The target is a bacterial DUF4440 domain-containing protein.

Target sequence: MTELSDSALPADLDRVLRDYERAWRAGDAKAIASLFTEDGVLLQNHRPPIRGRPAIQAVYEGQPGSPLRLRALAYAGGDTVGYIVGGYRYGDAPHDIGKFTITLQRAPGKHWLISSDMDSMNAPPKPRPAPDTPAPTKTPPGSH

Starting nanobody, numbered sequentially like the target: EVQLVESGGGLVQAGGSLRLSCVASGITVEDAFLAWYRQPPGNERDWVATIYDDVTSYADSVKGRFTVSRDNAKNTLYLQMNSLEPEDTATYYCWDKENNIWGQGTLVTVSS

This is the structural model for those sequences.
Amino acid sequence: MTELSDSALPADLDRVLRDYERAWRAGDAKAIASLFTEDGVLLQNHRPPIRGRPAIQAVYEGQPGSPLRLRALAYAGGDTVGYIVGGYRYGDAPHDIGKFTITLQRAPGKHWLISSDMDSMNAPPKPRPAPDTPAPTKTPPGSH
Amino acid sequence: EVQLVESGGGLVQAGGSLRLSCVASGITVEDAFLAWYRQPPGNERDWVATIYDDVTSYADSVKGRFTVSRDNAKNTLYLQMNSLEPEDTATYYCWDKENNIWGQGTLVTVSS
């Protein structure tokens, strides 16, 4: 299957992704949280929303560094608000394993900060084979 | 409650092989983002390999020598380590990204 093509980012938006990768590779929870606005929102796969730098930092405390790679698929940037849609992978993986959308805010002429960060992994959960099947809720025979 | 339990470490001579196991409970290994890390004596934990779905990736220092795999029926993650070198000496940990949970580790010592 063909992956979506990369979008070349303007330098100020590209810096956001490169700073995120750098903080992630270092396993630096404080650096990751500092990429967000003070009231930024983290929207992790399968987790309730989390708001604010202290809470975001707490999510990443103890998480080890890893070679996250982020690529842009789409973007837009106005004077004070923008977004990047992208895919992610780790290390030498041959294709993306997940996707993300980040929304961005800045004061005019200042650096972009992340106002929200939502990610989702690409593969759906697979049905788990159950060696010991729990007793099913009874459905009468022939009721279909 | 998520738990990860590593085993299979030990003393091996350079050029040898070991297979590490990480038995999981509270998660389904087939669906999970799992990784192997290692911590050499006196050093920080270093990333070794990642598996999610059927997608694997490896640190340059282990590529071609180490293979990550899983047995979904046993809910177990494996790390096959071949052509071991003294620089591979470390405590090896498995890690579940979604829950940020580590196992207790298993020590691998590679003698020259």

All structures and changes in binding described here come from computation, not from experiment.

With Y52V/V55W/E98H, predicted affinity falls sharply. In the starting binder, Tyr52 of CDR2 lies against target Ile97, Met121 and Ala123 and hydrogen bonds to the Ala123 backbone. Binder Val55 also meets Ile97, while Glu98 of CDR3 hydrogen bonds to target His46 and Arg47. The mutant cannot be placed reliably on the target. Losing the tyrosine ring or crowding position 55 could be responsible, but the effects cannot be separated. The starting design remains the baseline.

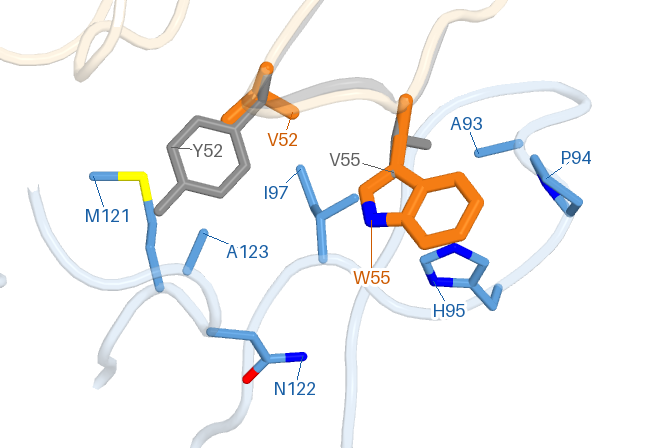
Y52V and V55W, laid onto the earlier pose near target Ile97, Met121 and Ala123, with old side chains gray, new ones orange and target residues blue. Each close-up shows one of several predicted models, with close polar atoms joined by dashes; the description keeps to bonds found in a majority of the models.

S57G lowers predicted affinity. Ser57, in CDR2, hydrogen bonds to the backbone of target Tyr90 and rests against Asp92 and Ala93, whereas glycine only grazes these residues. Removing the side chain probably leaves a gap and may make the binder's backbone more flexible, so serine stays.

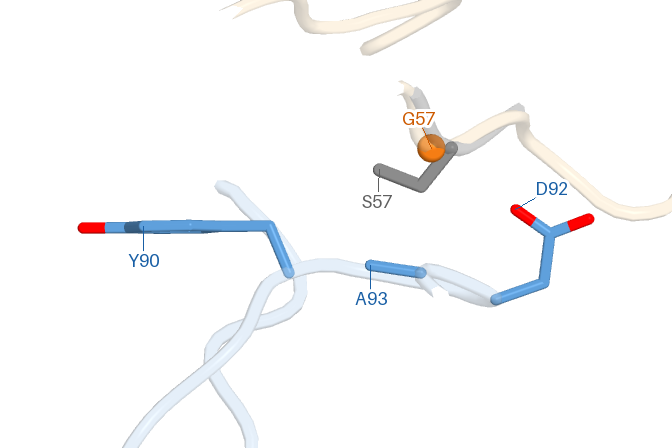
S57G beside target Tyr90, Asp92 and Ala93.

For E30K/V55L/N100Q, the fall in predicted affinity is large. In the baseline, Glu30 of CDR1 touches target Lys126, Val55 meets target Ile97, and Asn100 of CDR3 hydrogen bonds to the backbone of target Glu61. The mutant has no dependable pose and is discarded. Repulsion between the new lysine and Lys126 is one possible cause, and the different branching of leucine is another.

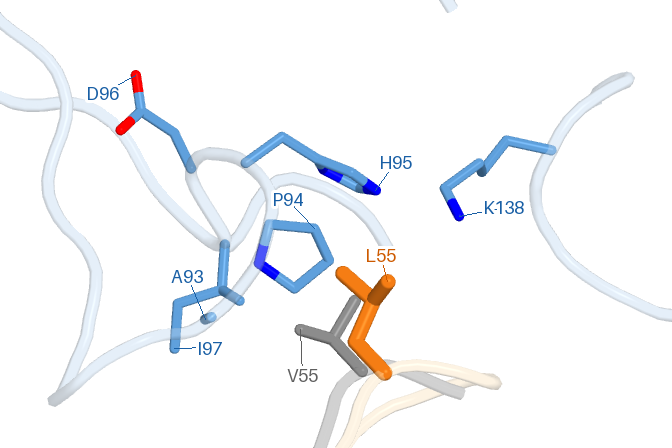
V55L near target residues Ala93 to Ile97.

K97F raises predicted affinity and gives a new baseline. The CDR3 lysine only brushes target Trp24 and Tyr90, but phenylalanine settles against Ser66 and Tyr90, and binder Glu98 gains contact with target Met121. A flat, nonpolar ring probably suits the surface of Tyr90 better than a flexible, charged chain that is costly to withdraw from water.

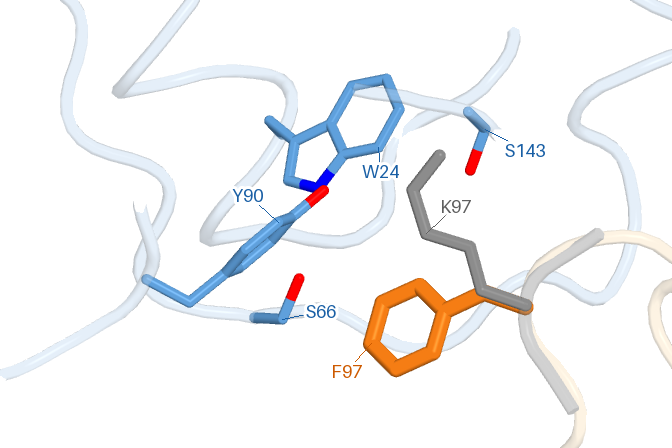
K97F among target Trp24, Ser66 and Tyr90.

When D31N/Y52W/F97L is introduced, predicted affinity falls. Asp31 of CDR1 touches target Pro125 and hydrogen bonds to the Lys126 backbone, and asparagine does neither. Binder Trp52 still covers target Ile97 and Met121 but trades Ala123 for Asn122. In CDR3, Leu97 scarcely reaches target Tyr90, and Asn100 loses its hydrogen bond. Any of these changes may contribute, and none is kept.

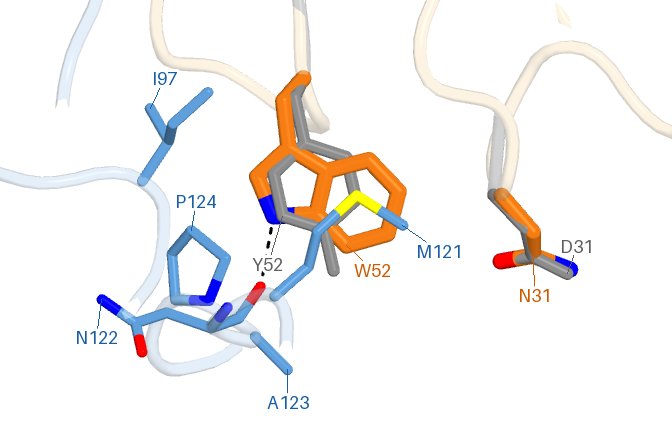
Y52W and D31N, with the old binder laid onto the new pose, near target Ile97 and Met121 to Pro124.

The mutant F33L/V55I shows a rise in predicted affinity and becomes the baseline. In CDR1, Leu33 keeps the phenylalanine's contacts with target Ile97 and Met121 but gives up Tyr90. Binder Ile55, like valine, sits against Ile97. The hydrogen bond from binder Tyr52 moves from the backbone of target Ala123 to that of Asn122, and binder Asp31 disengages. A closer nonpolar fit around Ile97 is plausible, although the contacts show no obvious gain and neither mutation can be credited alone.

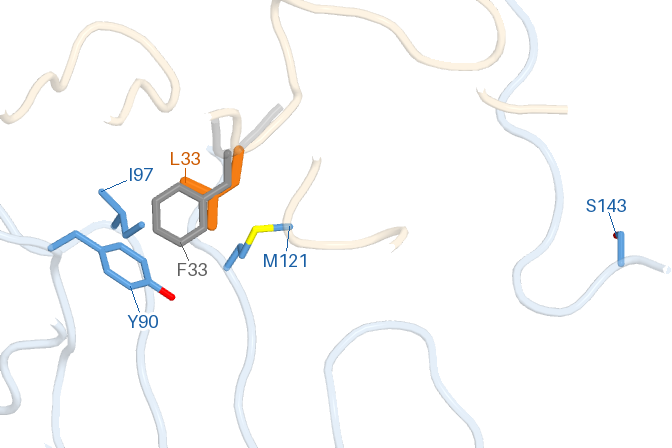
F33L beside target Tyr90, Ile97 and Met121.

S57D brings a steep fall in predicted affinity. The binder's serine fits against target Gly91, Asp92 and Ala93 while hydrogen bonding to the Tyr90 backbone. With aspartate, no reliable pose emerges. The likely difficulty is a larger, negatively charged group pressed close to backbone carbonyls and Asp92. Serine is retained.

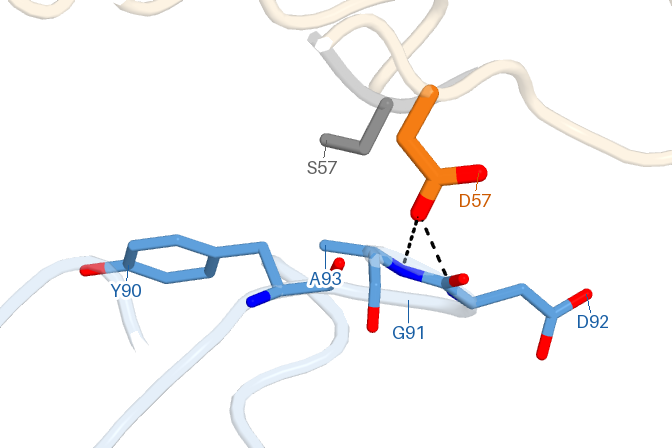
S57D next to target residues Tyr90 to Ala93.

With Y58D, predicted affinity is about unchanged. The backbone hydrogen bond from this CDR2 residue to target Asp92 gives way to a close approach of like charges, and framework Lys63 no longer rests against Asp92. Binder Leu33 meanwhile picks up target Tyr90. These contacts do not clearly explain the tolerance, and the baseline stands.

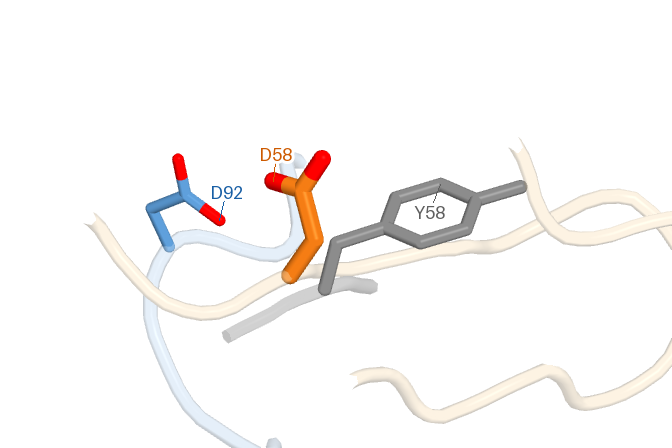
Y58D near target Asp92.

The reversion I55V/F97K lowers predicted affinity and is not adopted. Binder Val55 still meets target Ile97, and the restored lysine lies against target Trp24 and Tyr90 but misses Ser66. Renewed contacts with target Ala123 and Glu61 elsewhere do not compensate. The result agrees with the advantage of phenylalanine in K97F, though the smaller side chain at binder position 55 may share responsibility.

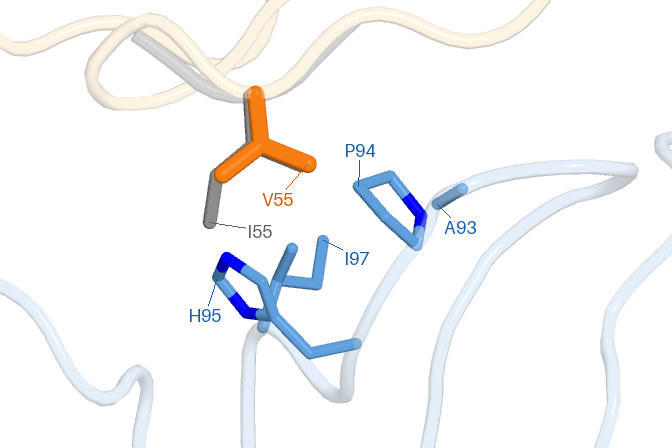
I55V, with the old binder laid onto the new pose, near target Pro94, His95 and Ile97.

After T28D/D53S/S57A, predicted affinity holds roughly level. Position 28 of CDR1 has no lasting contact in either form, and Ser53 of CDR2 touches target Pro124 as aspartate does. Binder Ala57 loses the hydrogen bond to target Tyr90 and the contact with Asp92, but stays against Gly91 and Ala93. Set beside S57G, this suggests that a small side chain filling the space matters more than the hydroxyl. The baseline is kept.

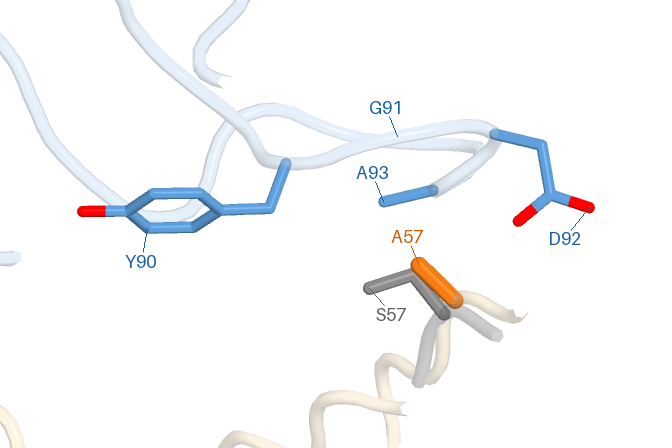
S57A alongside target Tyr90, Gly91, Asp92 and Ala93.

G26H makes little difference to predicted affinity and is left out. Neither glycine nor histidine at this CDR1 site engages the target consistently. Elsewhere, binder Asp31 regains target Pro125, and the hydrogen bond of binder Tyr52 returns from target Asn122 to Ala123, which suggests that either backbone partner serves.

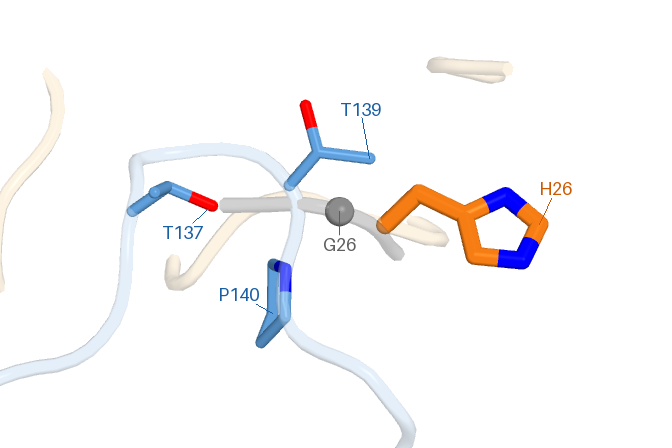
G26H with target Thr137, Thr139 and Pro140.

For D53Y/S57A/N100K, predicted affinity rises, and all three mutations enter the baseline. Binder Tyr53 spreads over target Ala123 and Pro124, where aspartate meets only the proline. Binder Ala57 keeps just Ala93 of the serine's partners, and Lys100, like asparagine, only skims the target near Val59 and Gln63. Aromatic rings pack well against proline, so the tyrosine is a plausible source of the gain, but its effect is not isolated.

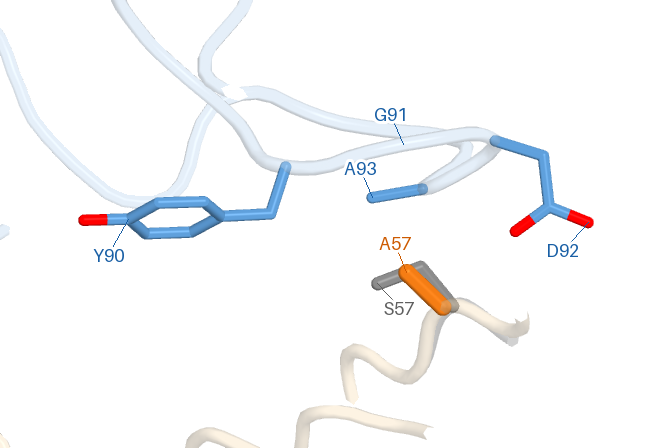
S57A near target residues Tyr90 to Ala93.

L33F/Y53G/K100N causes predicted affinity to fall. Binder Gly53 makes only glancing contact with target Pro124 and Pro125, Asn100 has no stable partner, and Phe97 slips off target Ser66. Binder Phe33 recovers target Tyr90, and Tyr52 and Asp54 of CDR2 gain contacts along target Ala123 to Pro125, yet these do not offset the losses. This again points to the ring at position 53 without proving its role. The mutant is dropped.

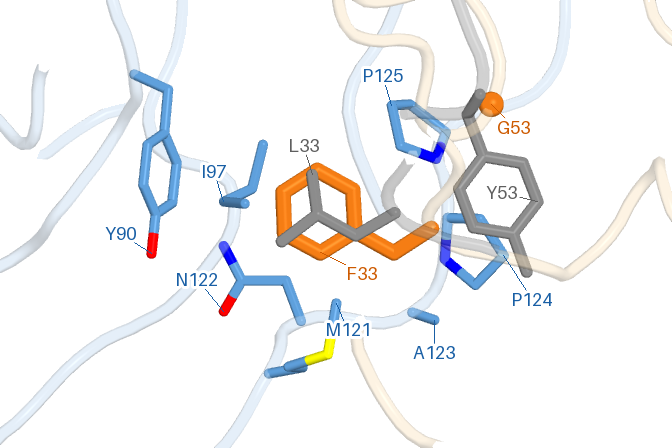
L33F and Y53G with target Tyr90, Ile97 and Met121 to Pro125.

In the mutant T28I/A57H/E98H, predicted affinity falls far below the baseline, which stands. Binder Ile28, like threonine, finds no regular partner. Binder His98 keeps the backbone hydrogen bond to target Arg47 and adds packing there. Binder His57 reaches target Tyr90 as well as Ala93, while neighboring Tyr58 loses its backbone hydrogen bond to target Asp92. Y58D loses that bond harmlessly, so crowding at position 57 seems a likelier cause. However, E98H also appears in the first mutant and cannot be excluded.

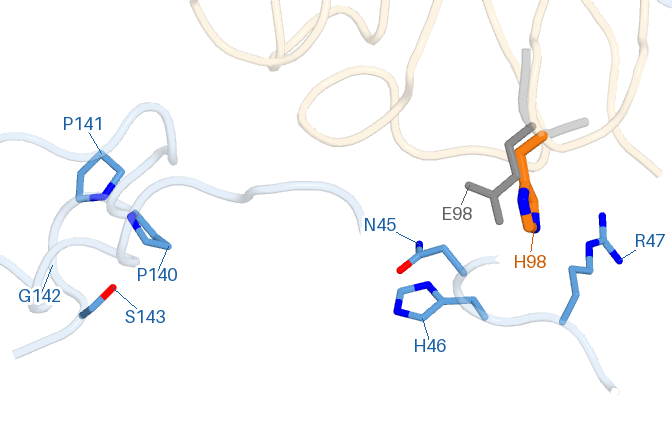
E98H beside target Asn45, His46 and Arg47.

E98Y leaves predicted affinity much as it is. The binder's tyrosine preserves the backbone hydrogen bond to target Arg47, lies against His46 and Arg47, and hydrogen bonds to the His46 backbone. Binder Ala57 also gains target Gly91. The added contacts may merely balance the loss of a negative charge near the arginine. Glutamate stays.

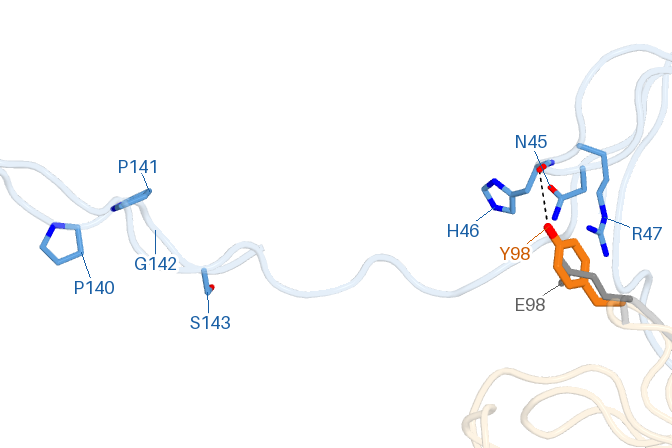
E98Y beside target Asn45, His46 and Arg47.

With N99K, predicted affinity hardly moves, and the mutation is not kept. Both asparagine and lysine at this CDR3 position lie at the fringe of target Arg47. The added positive charge probably remains in water, where it costs little.

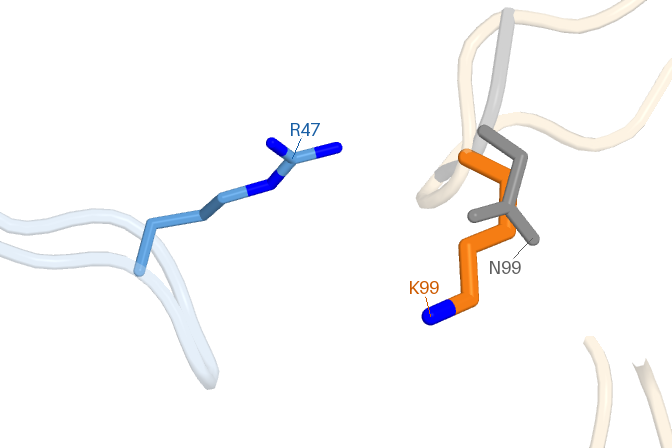
N99K near target Arg47.

The best design overall carries F33L/D53Y/V55I/S57A/K97F/N100K. Its interface is modelled with confidence, and its predicted affinity is far above that of the starting nanobody.

Its sequence is: EVQLVESGGGLVQAGGSLRLSCVASGITVEDALLAWYRQPPGNERDWVATIYYDITAYADSVKGRFTVSRDNAKNTLYLQMNSLEPEDTATYYCWDFENKIWGQGTLVTVSS

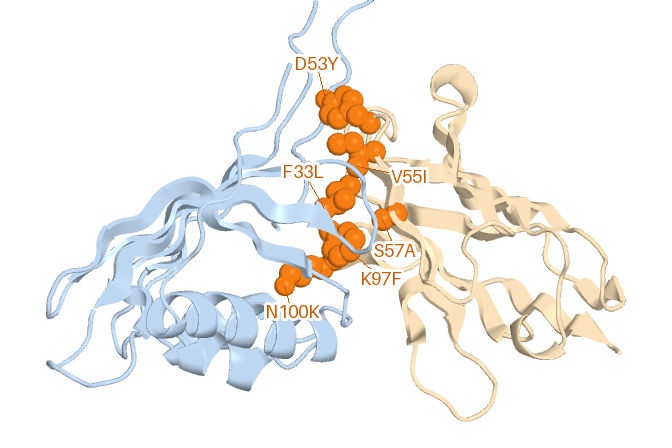
The whole final complex, with the target pale blue, the binder pale orange and side chains that differ from the start as orange spheres.

The predictions favor a binder that covers this target with well-fitted nonpolar and aromatic side chains. The clearest case is phenylalanine at binder position 97, against target Ser66 and Tyr90. On evidence from combined mutations, they also favor Leu33, Tyr52 and Ile55 around the target's Ile97 and Met121 patch, and Tyr53 over target Ala123 and Pro124. Unmutated binder residues complete the modelled interface: Tyr37, Trp95 and Trp102 surround target Pro64, Trp47 meets target Pro67, and Lys63 forms a salt bridge with target Asp92.

At binder position 57, the predictions favor a small, uncharged side chain, serine or alanine, and argue against glycine, aspartate and probably histidine. Replacing Tyr52, or placing leucine or tryptophan at 55 or histidine at 98, also deserves caution, though these appear only alongside other mutations. Tyrosine at 98 keeps the backbone hydrogen bond to target Arg47 without a predicted gain, and the mutations tried at binder positions 26, 28, 58 and 99 show no predicted benefit either.